# Substitutions in a minibinder against a Kushneria fasciclin domain protein

The target was a fasciclin domain-containing protein from Kushneria. Its site combined a leucine-rich helix near the N terminus, an arginine-bearing helical stretch, and a surface of loops and strands offering nonpolar side chains and exposed backbone.

Target sequence: MIKRSITLTSLVLALSATSLSAQAASAGDASSPSLGQQQARHQQRHQSVRDQAQYDSLLQALKAKGDFSRLLDAFDRAGLTDLLSGDGPHTLFAPTDEAFAQMPEAQRQILNSDDTERLRKLLRYHLMPGLMPQEALGVVEHPQALTGQLKIQQQQGRATVNGADIAPSQIVTRNGIIHPINQVLMPYYEN

Starting binder, 63 residues in three helices: MSEEEAERILKYFERLAKKVKNPELKKIAEENIDWLKRIGVDKIPDKTIEIILPFLLALVKKR

Modelled complex:
Amino acid sequence: MIKRSITLTSLVLALSATSLSAQAASAGDASSPSLGQQQARHQQRHQSVRDQAQYDSLLQALKAKGDFSRLLDAFDRAGLTDLLSGDGPHTLFAPTDEAFAQMPEAQRQILNSDDTERLRKLLRYHLMPGLMPQEALGVVEHPQALTGQLKIQQQQGRATVNGADIAPSQIVTRNGIIHPINQVLMPYYEN
Amino acid sequence: MSEEEAERILKYFERLAKKVKNPELKKIAEENIDWLKRIGVDKIPDKTIEIILPFLLALVKKR
């Protein structure tokens, strides 16, 4: 039998079976909070991704940068701007205005179509739940976006997603990370 | 999913992060988990869990 993905239902069932055997052990796991308090004062000076955030949201960052006006218009037309300002964490592969200008004419019709569902599906393809900072690009070759599988490759210091170049600097926000890209992503997966 | 189920999933994710061998990837795994905790267990979408789990598993396998 071919298993293609782990579903939430399967995960919950597996963890529930484990919790039955752990039920007797939970009574003894109480720890003193005073030790944790002292360890917090000596914590490493490591900055989390969230502490590096310059913007409150993906939406705020895209507006502030000025290079993503066509992407923002597309999200607005599709009624999806809430994904950019809502709860994260998300990683957005964000085509620049130049990337939109370079779209083949045949592909540009998705942007202008009365069929907003195709536009919504396309835009969700650029958004992945989870934080995939620059250091993790390519560790998972085929991560899952909201509407399909992506392909990330890294060679000789160059990272790509579905063949689009990923800019060397990322944008960190409180609800996710933006990787600017030089092409609009088209679905790579098979139906 | 229930808040209790989400808490069990997050504890499982914490165990996965402890198994990550590469220190830089381990920090990334821990940051994903910390972020999920901060948005609240009752607010985590099911699809978010389904997508983050394979990512965490891939981090565990990487040397």
């Amino acid at each position: 039998m071919i298993k293609r993905s782990i579903t939430l239902t399967s995960l919950v069932l597996a963890l529930s079976a484990t919790s039955l055997s752990a039920q007797a052990a939970s009574a003894g796991d109480a720890s003193s909070p005073s030790l944790g308090q002292q360890q917090a004062r000596h914590q490493q000076r490591h900055q989390s991704v969230r502490d590096q955030a310059q913007y409150d949201s993906l939406l705020q960052a895209l507006k502030a940068k000025g290079d993503f006006s066509r992407l923002l218009d597309a999200f607005d037309r599709a009624g999806l701007t809430d994904l950019l300002s809502g709860d994260g964490p998300h990683t957005l592969f964000a085509p620049t205005d130049e990337a939109f200008a370079q779209m083949p004419e045949a592909q540009r019709q998705i942007l202008n179509s009365d069929d907003t569902e195709r536009l919504r599906k396309l835009l969700r393809y650029h958004l992945m739940p989870g934080l995939m900072p620059q250091e993790a690009l390519g560790v998972v070759e085929h991560p899952q976006a909201l509407t399909g599988q992506l392909k990330i490759q890294q060679q000789q210091g160059r990272a790509t997603v579905n063949g689009a170049d990923i800019a060397p600097s990322q944008i960190v926000t409180r609800n996710g990370i933006i990787h600017p890209i030089n092409q609009v992503l088209m679905p790579y997966y098979e139906n | 999913m229930s808040e209790e189920e989400a808490e069990r999933i997050l504890k499982y994710f914490e165990r996965l992060a402890k198994k990550v061998k590469n220190p830089e990837l381990k920090k990334i795994a821990e940051e994903n988990i910390d972020w999920l905790k901060r948005i609240g267990v009752d607010k985590i979408p099911d699809k978010t869990i389904e997508i983050i789990l394979p990512f965490l598993l891939a981090l565990v396998k990487k040397r």

Binder helix 1 lay against target L11, V12 and L15. Helix 2 ran from target P133 and E135 past L131 to R50, while helix 3 touched target L8, P129, V139 and V140. All structures and changes in binding were computed, and none was measured at the bench.

## Design 1: K27R, T48H, I51T and F55M

In the starting binder, K27 touched target H46, T48 target P129, and I51 target P129 and Q144, while F55 lay across target L131, M132, A136 and V140. Carrying all four substitutions, the binder was greatly improved in predicted binding and became the running best.

H48 now contacted target G88, P89, H90 and P129 and hydrogen-bonded to the P89 backbone. The others made less contact: R27 grazed target S48, T51 kept only target P129, and M55 only target V140. A histidine ring can both pack and hydrogen-bond, which makes H48 a plausible contributor, though this design did not separate the four.

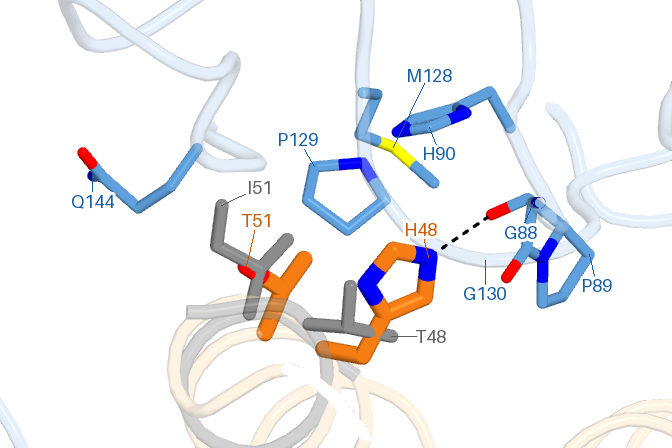
T48H and I51T near target G88, P89, H90, P129 and Q144, with old side chains in gray, new ones in orange and target residues in blue. The close-ups each come from a single predicted structure, whose polar contacts are dashed; only those that persist from model to model count as bonds in the text.

## Design 2: M1K, E30D, D34N and A58E

Binder M1 rested on target L8, E30 formed a salt bridge with target R45, and A58 touched target V139; D34 had no consistent partner. When the substitutions were introduced, the modelled complex was much weaker, and they were dropped.

K1 still touched target L8, N34 remained free, and E58 moved to target V140. The shorter D30 lost the salt bridge, and the binder also lost the K47 hydrogen bond to target L146 and the L59 contact with target V139. Any of these losses could have contributed.

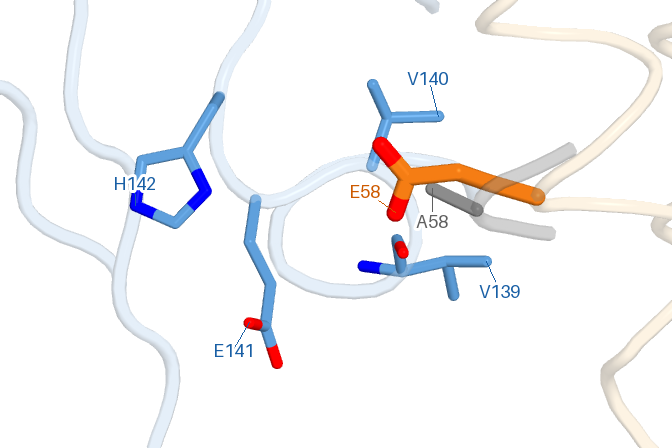
A58E beside target V139, V140, E141 and H142.

## Design 3: R38E, I39V, E50K and T51V

Binder R38 sat against the like-charged target R50, I39 against target D87, and T51 against target P129. E50 touched target T7 and L8, hydrogen-bonding to the L8 backbone. The predicted effect on affinity was strongly detrimental, so design 1 stood.

E38 gained a salt bridge with target R50 and V51 stayed on target P129, but V39 and K50 had no lasting partners. Binder M1 and I9 also came off the target's N-terminal helix. Loosening the hold on that helix probably outweighed the new charge pair.

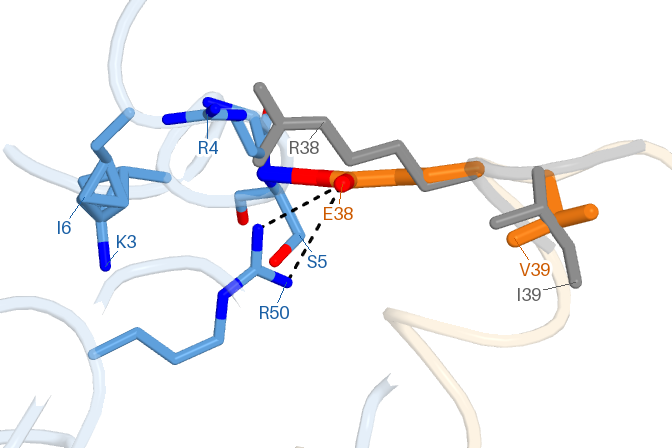
R38E and I39V, with the old binder laid onto the new pose, near target K3, R4, S5, I6 and R50.

## Design 4: L25V, R38E, H48F and L59Y

Binder L25 touched target A136, R38 target R50, and L59 target V139, while H48 was bonded to the target P89 backbone. The variant was predicted to engage the target far less strongly than the running best did, and was discarded.

It could not be placed reliably on the target, so its contacts were unknown. Phenylalanine cannot make histidine's hydrogen bond, but that was only one possible cause.

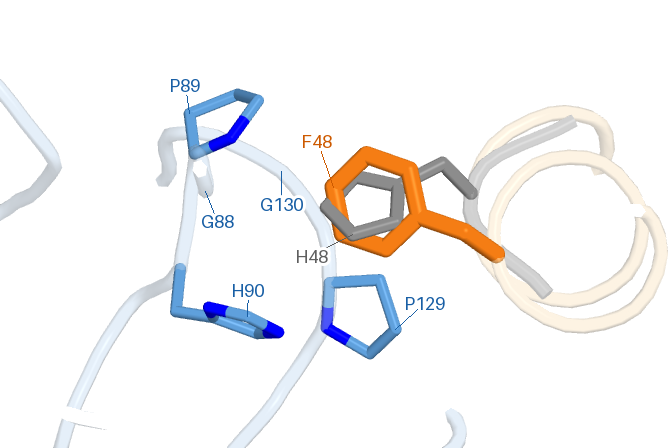
H48F, with the variant laid onto the earlier design's pose, near target G88, P89, H90, P129 and G130.

## Design 5: A58E

Binder A58, which touched target V139, was here changed alone. The computed outcome for engagement of the target was a loss, and alanine was kept.

E58 contacted target V140 in place of V139 and hydrogen-bonded to the backbone of target E141. In this pose, the bond may not have repaid the cost of leaving V139 and bringing a charge against nonpolar surface.

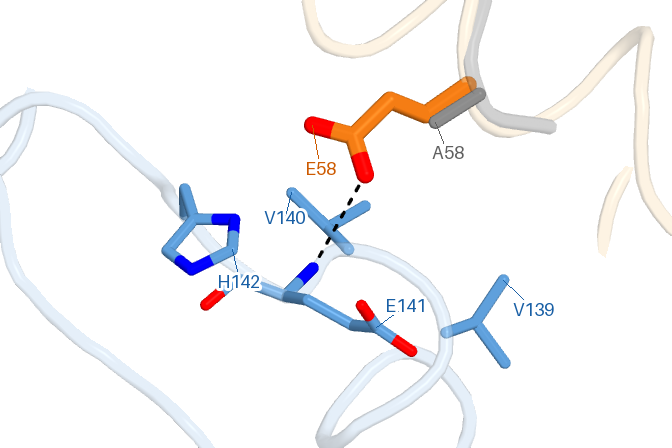
A58E with target V139, V140, E141 and H142.

## Design 6: I9P, D34E, K37Y and T51E

Binder I9 lay against target L11 and L15, and T51 against target P129; D34 and K37 made no regular contact. Versus the running best, this variant was predicted to be much the weaker binder, and it was set aside.

No trustworthy pose emerged. Proline could have disrupted helix 1, and a glutamate may have been unwelcome beside target P129, but neither was tested alone.

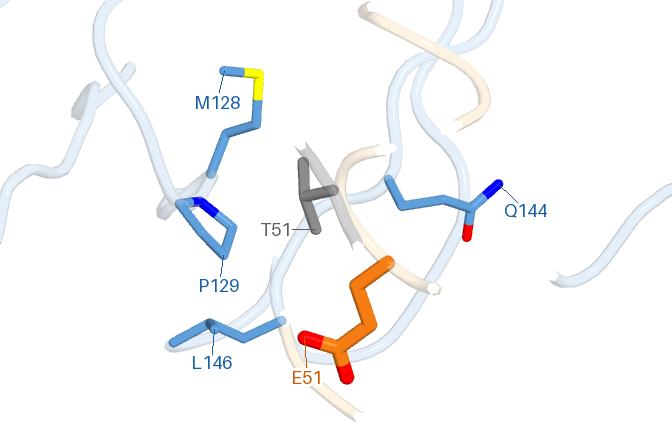
T51E, with the variant laid onto the earlier design's pose, near target M128, P129, Q144 and L146.

## Design 7: I28V

Binder I28 nestled against target P133, E135 and A136. Carrying I28V, the binder was improved in predicted binding and replaced design 1 as the running best.

Valine kept the same partners with one carbon fewer. Nearby, binder L25 gained contact with target E135, and binder E24 no longer sat close to that like charge. The smaller side chain perhaps let helix 2 settle with less repulsion.

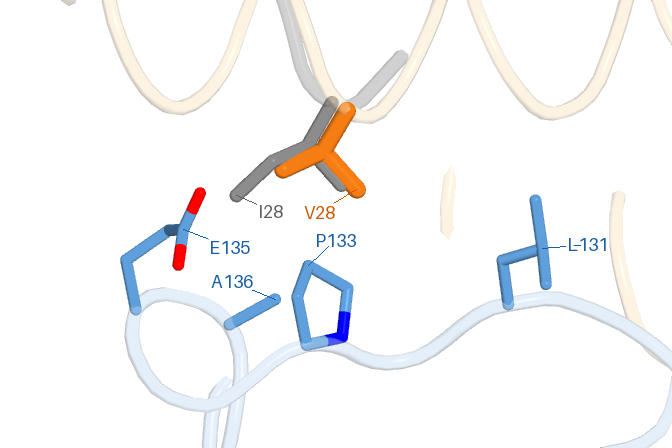
I28V among target L131, P133, E135 and A136.

## Design 8: W35E

Binder W35 spread over target R50, P89, R174 and N175 and hydrogen-bonded to the backbone of target D87. When W35E was introduced, the modelled complex was tighter, and this design became the running best.

E35 touched only target R50 and P89, but formed a salt bridge with R50. With target R174 and binder R38 also nearby, this was a positively charged neighbourhood, where a complementary charge was apparently worth more than broad aromatic contact.

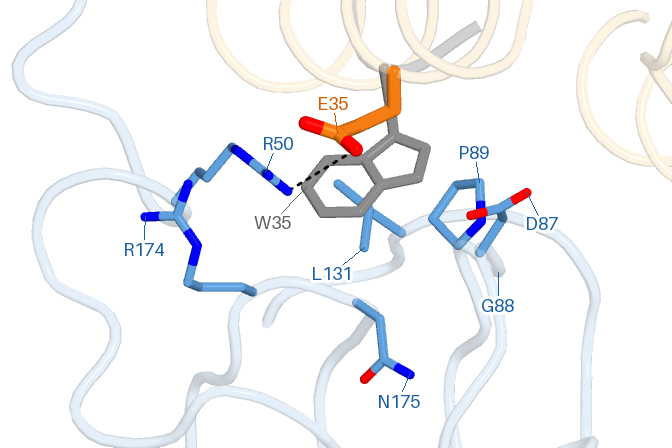
W35E near target R50, D87, P89, R174 and N175.

## Design 9: R15K, E35W, H48T and T51I

Binder R15 touched target A24, E35 paired with target R50, H48 bonded to the backbone of target G88 and P89, and T51 met target M128 and P129. The expected effect on affinity was strongly detrimental, leaving design 8 in place.

K15 lost its partner, W35 traded the salt bridge for wider packing, T48 held only target P129, and I51 touched target P129 and Q144. Three of these substitutions restored starting residues, and losing the salt bridge and backbone bonds together probably explained much of the decline.

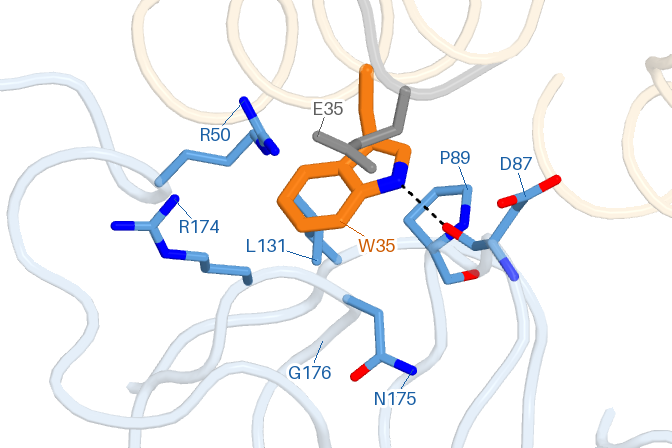
E35W near target R50, P89, L131, R174 and N175.

## Design 10: H48F

Besides its hydrogen bonds to target G88 and P89, binder H48 leaned on target H90 and P129. The H48F variant was predicted to engage the target less strongly than the running best did, so histidine stayed.

F48 packed against target P89, P129 and G130 without those bonds. Since a ring was still present, the result suggested that histidine's polar nitrogens mattered here.

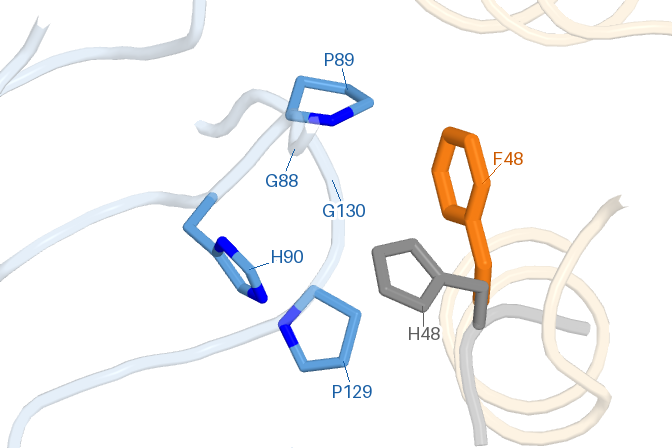
H48F beside target G88, P89, H90, P129 and G130.

## Design 11: E5L, E35W, K47E and L53K

Binder E5 touched target V12 and L53 target L11, while E35 paired with target R50 and K47 bonded to the backbone of target L146. The computed outcome for engagement was a loss, and nothing was carried forward.

The binder shifted. W35 bonded to the backbone of target D87 and G88 in place of the salt bridge, and E47 moved to target P129. L5 and K53 had no stable partners, and binder R8 and I9 lost their contacts with the N-terminal helix. Release of that helix was a likely contributor.

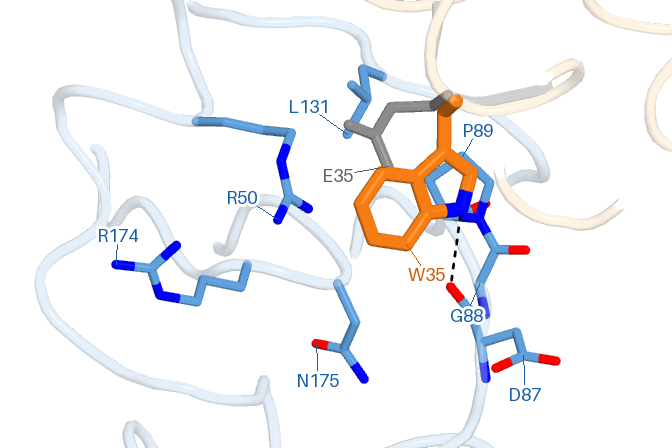
E35W with target R50, D87, G88, P89, R174 and N175.

## Design 12: I44V

Binder I44, in the loop before helix 3, had no persistent contact with the target. Versus the running best, I44V was predicted to be a much weaker binder and was not kept.

V44 had no target partner either, yet the pose moved: binder L25 and V28 left target A136 and gained P133 and L131, respectively. Direct contacts did not explain this; isoleucine may have helped position the binder's helices.

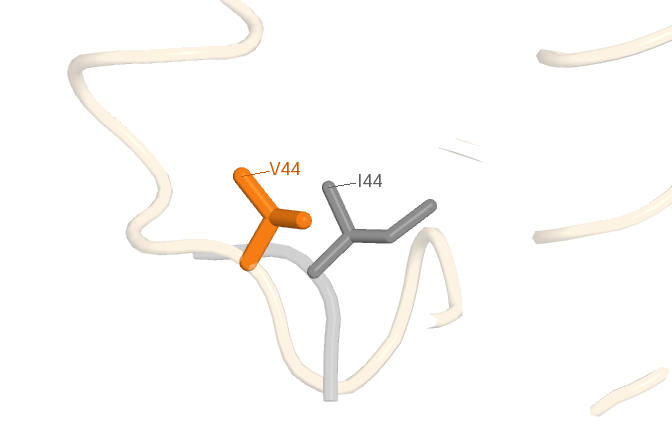
I44V, with the old binder laid onto the new pose and no target residue close enough to draw.

## Design 13: F13E

Binder F13, in helix 1, also lacked a consistent target partner. Carrying F13E, the binder was severely impaired in predicted binding, so phenylalanine was retained.

E13 made no lasting contact, but the pose changed. Binder E5 and I9 lost target V12, L11 and L15, although H48 gained a hydrogen bond to target H90. A charge here may have disturbed the internal packing that presented helix 1.

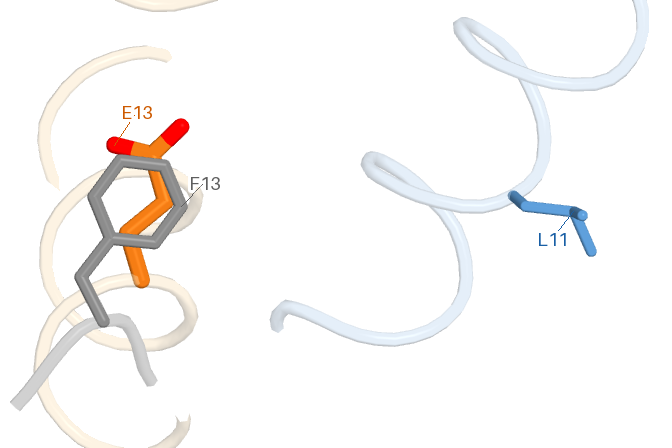
F13E near target L11.

## Design 14: N32Q

Binder N32 touched target L131 and hydrogen-bonded to its backbone. When N32Q was introduced, the modelled complex was much weaker, and asparagine stayed.

Q32 preserved both interactions, but binder E35 gained contact with target L131 and lost its salbridge partner, target R50. The extra methylene may thus have acted indirectly, by upsetting a charge pair one helical turn away.

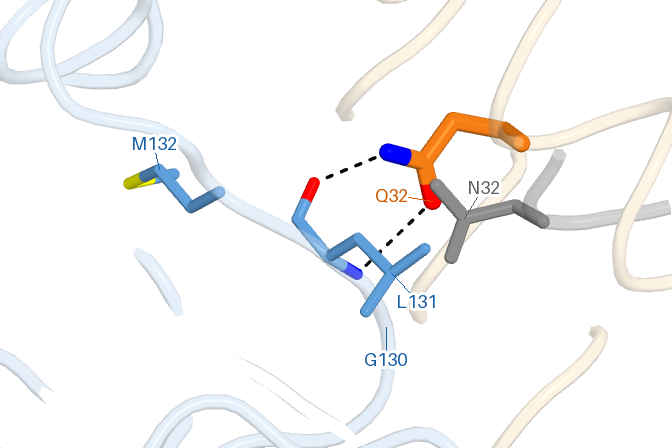
N32Q beside target G130, L131 and M132.

## Design 15: A58E

Binder A58 still touched target V139, now in a background containing V28 and E35. Essentially no effect on affinity was predicted, and design 8 remained the running best.

This time E58 reached target V140 without leaving V139. That may be why it was tolerated here but not in design 5; its cost seemed to depend on the rest of the interface.

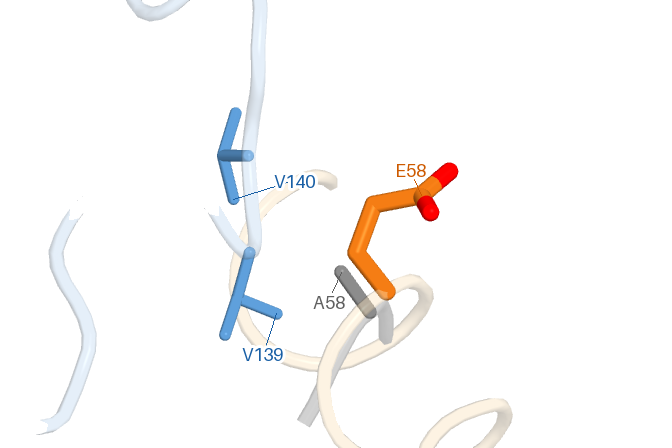
A58E beside target V139 and V140.

## Design 16: A6G

Binder A6, in helix 1, made no regular contact with the target. The A6G variant was predicted to engage the target about as strongly as the running best did, and was not adopted.

G6 likewise had no partner. Binder E50 and L53 gained contacts around target I6, T7 and L8 without evident benefit, and the alanine methyl appeared dispensable.

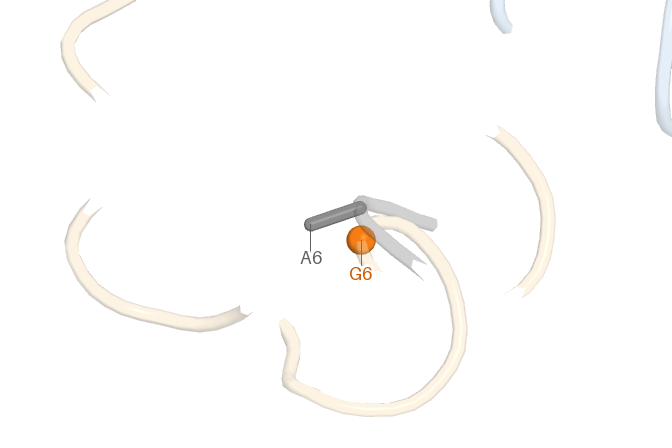
A6G, with no target residue close enough to draw.

## K27R, I28V, W35E, T48H, I51T and F55M together

Design 8 was the best overall, with a confidently modelled interface and predicted binding far better than that of the start.

Its sequence: MSEEEAERILKYFERLAKKVKNPELKRVAEENIDELKRIGVDKIPDKHIETILPMLLALVKKR

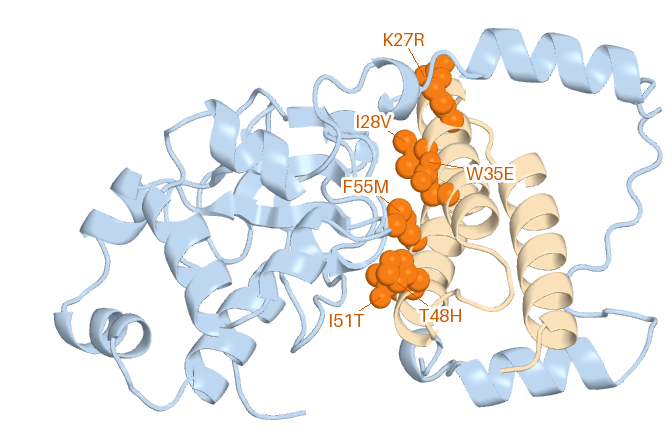
The whole final complex, with the target in pale blue, the binder in pale orange and side chains that differ from the start as orange spheres.

The predictions favored well-fitted polar side chains at the centre of the interface: histidine at binder position 48 for the backbone of target G88 and P89, glutamate at 35 for target R50, and asparagine at 32 for the backbone of target L131. At 28 they preferred valine to isoleucine against target P133, E135 and A136. Nonpolar contacts flanked these, with binder I9, Y12, I49 and L53 on the target's leucine-rich helix, and M55, A58 and L59 on target V139 and V140. R27, T51 and M55 were never tested singly.

The predictions disfavored phenylalanine at binder position 48, tryptophan at 35, glutamine at 32, and combinations that released the target's N-terminal helix; glutamate at 58 was neutral at best. They also favored keeping binder F13 and I44, hydrophobic residues that seemed to support the interface without consistently touching the target.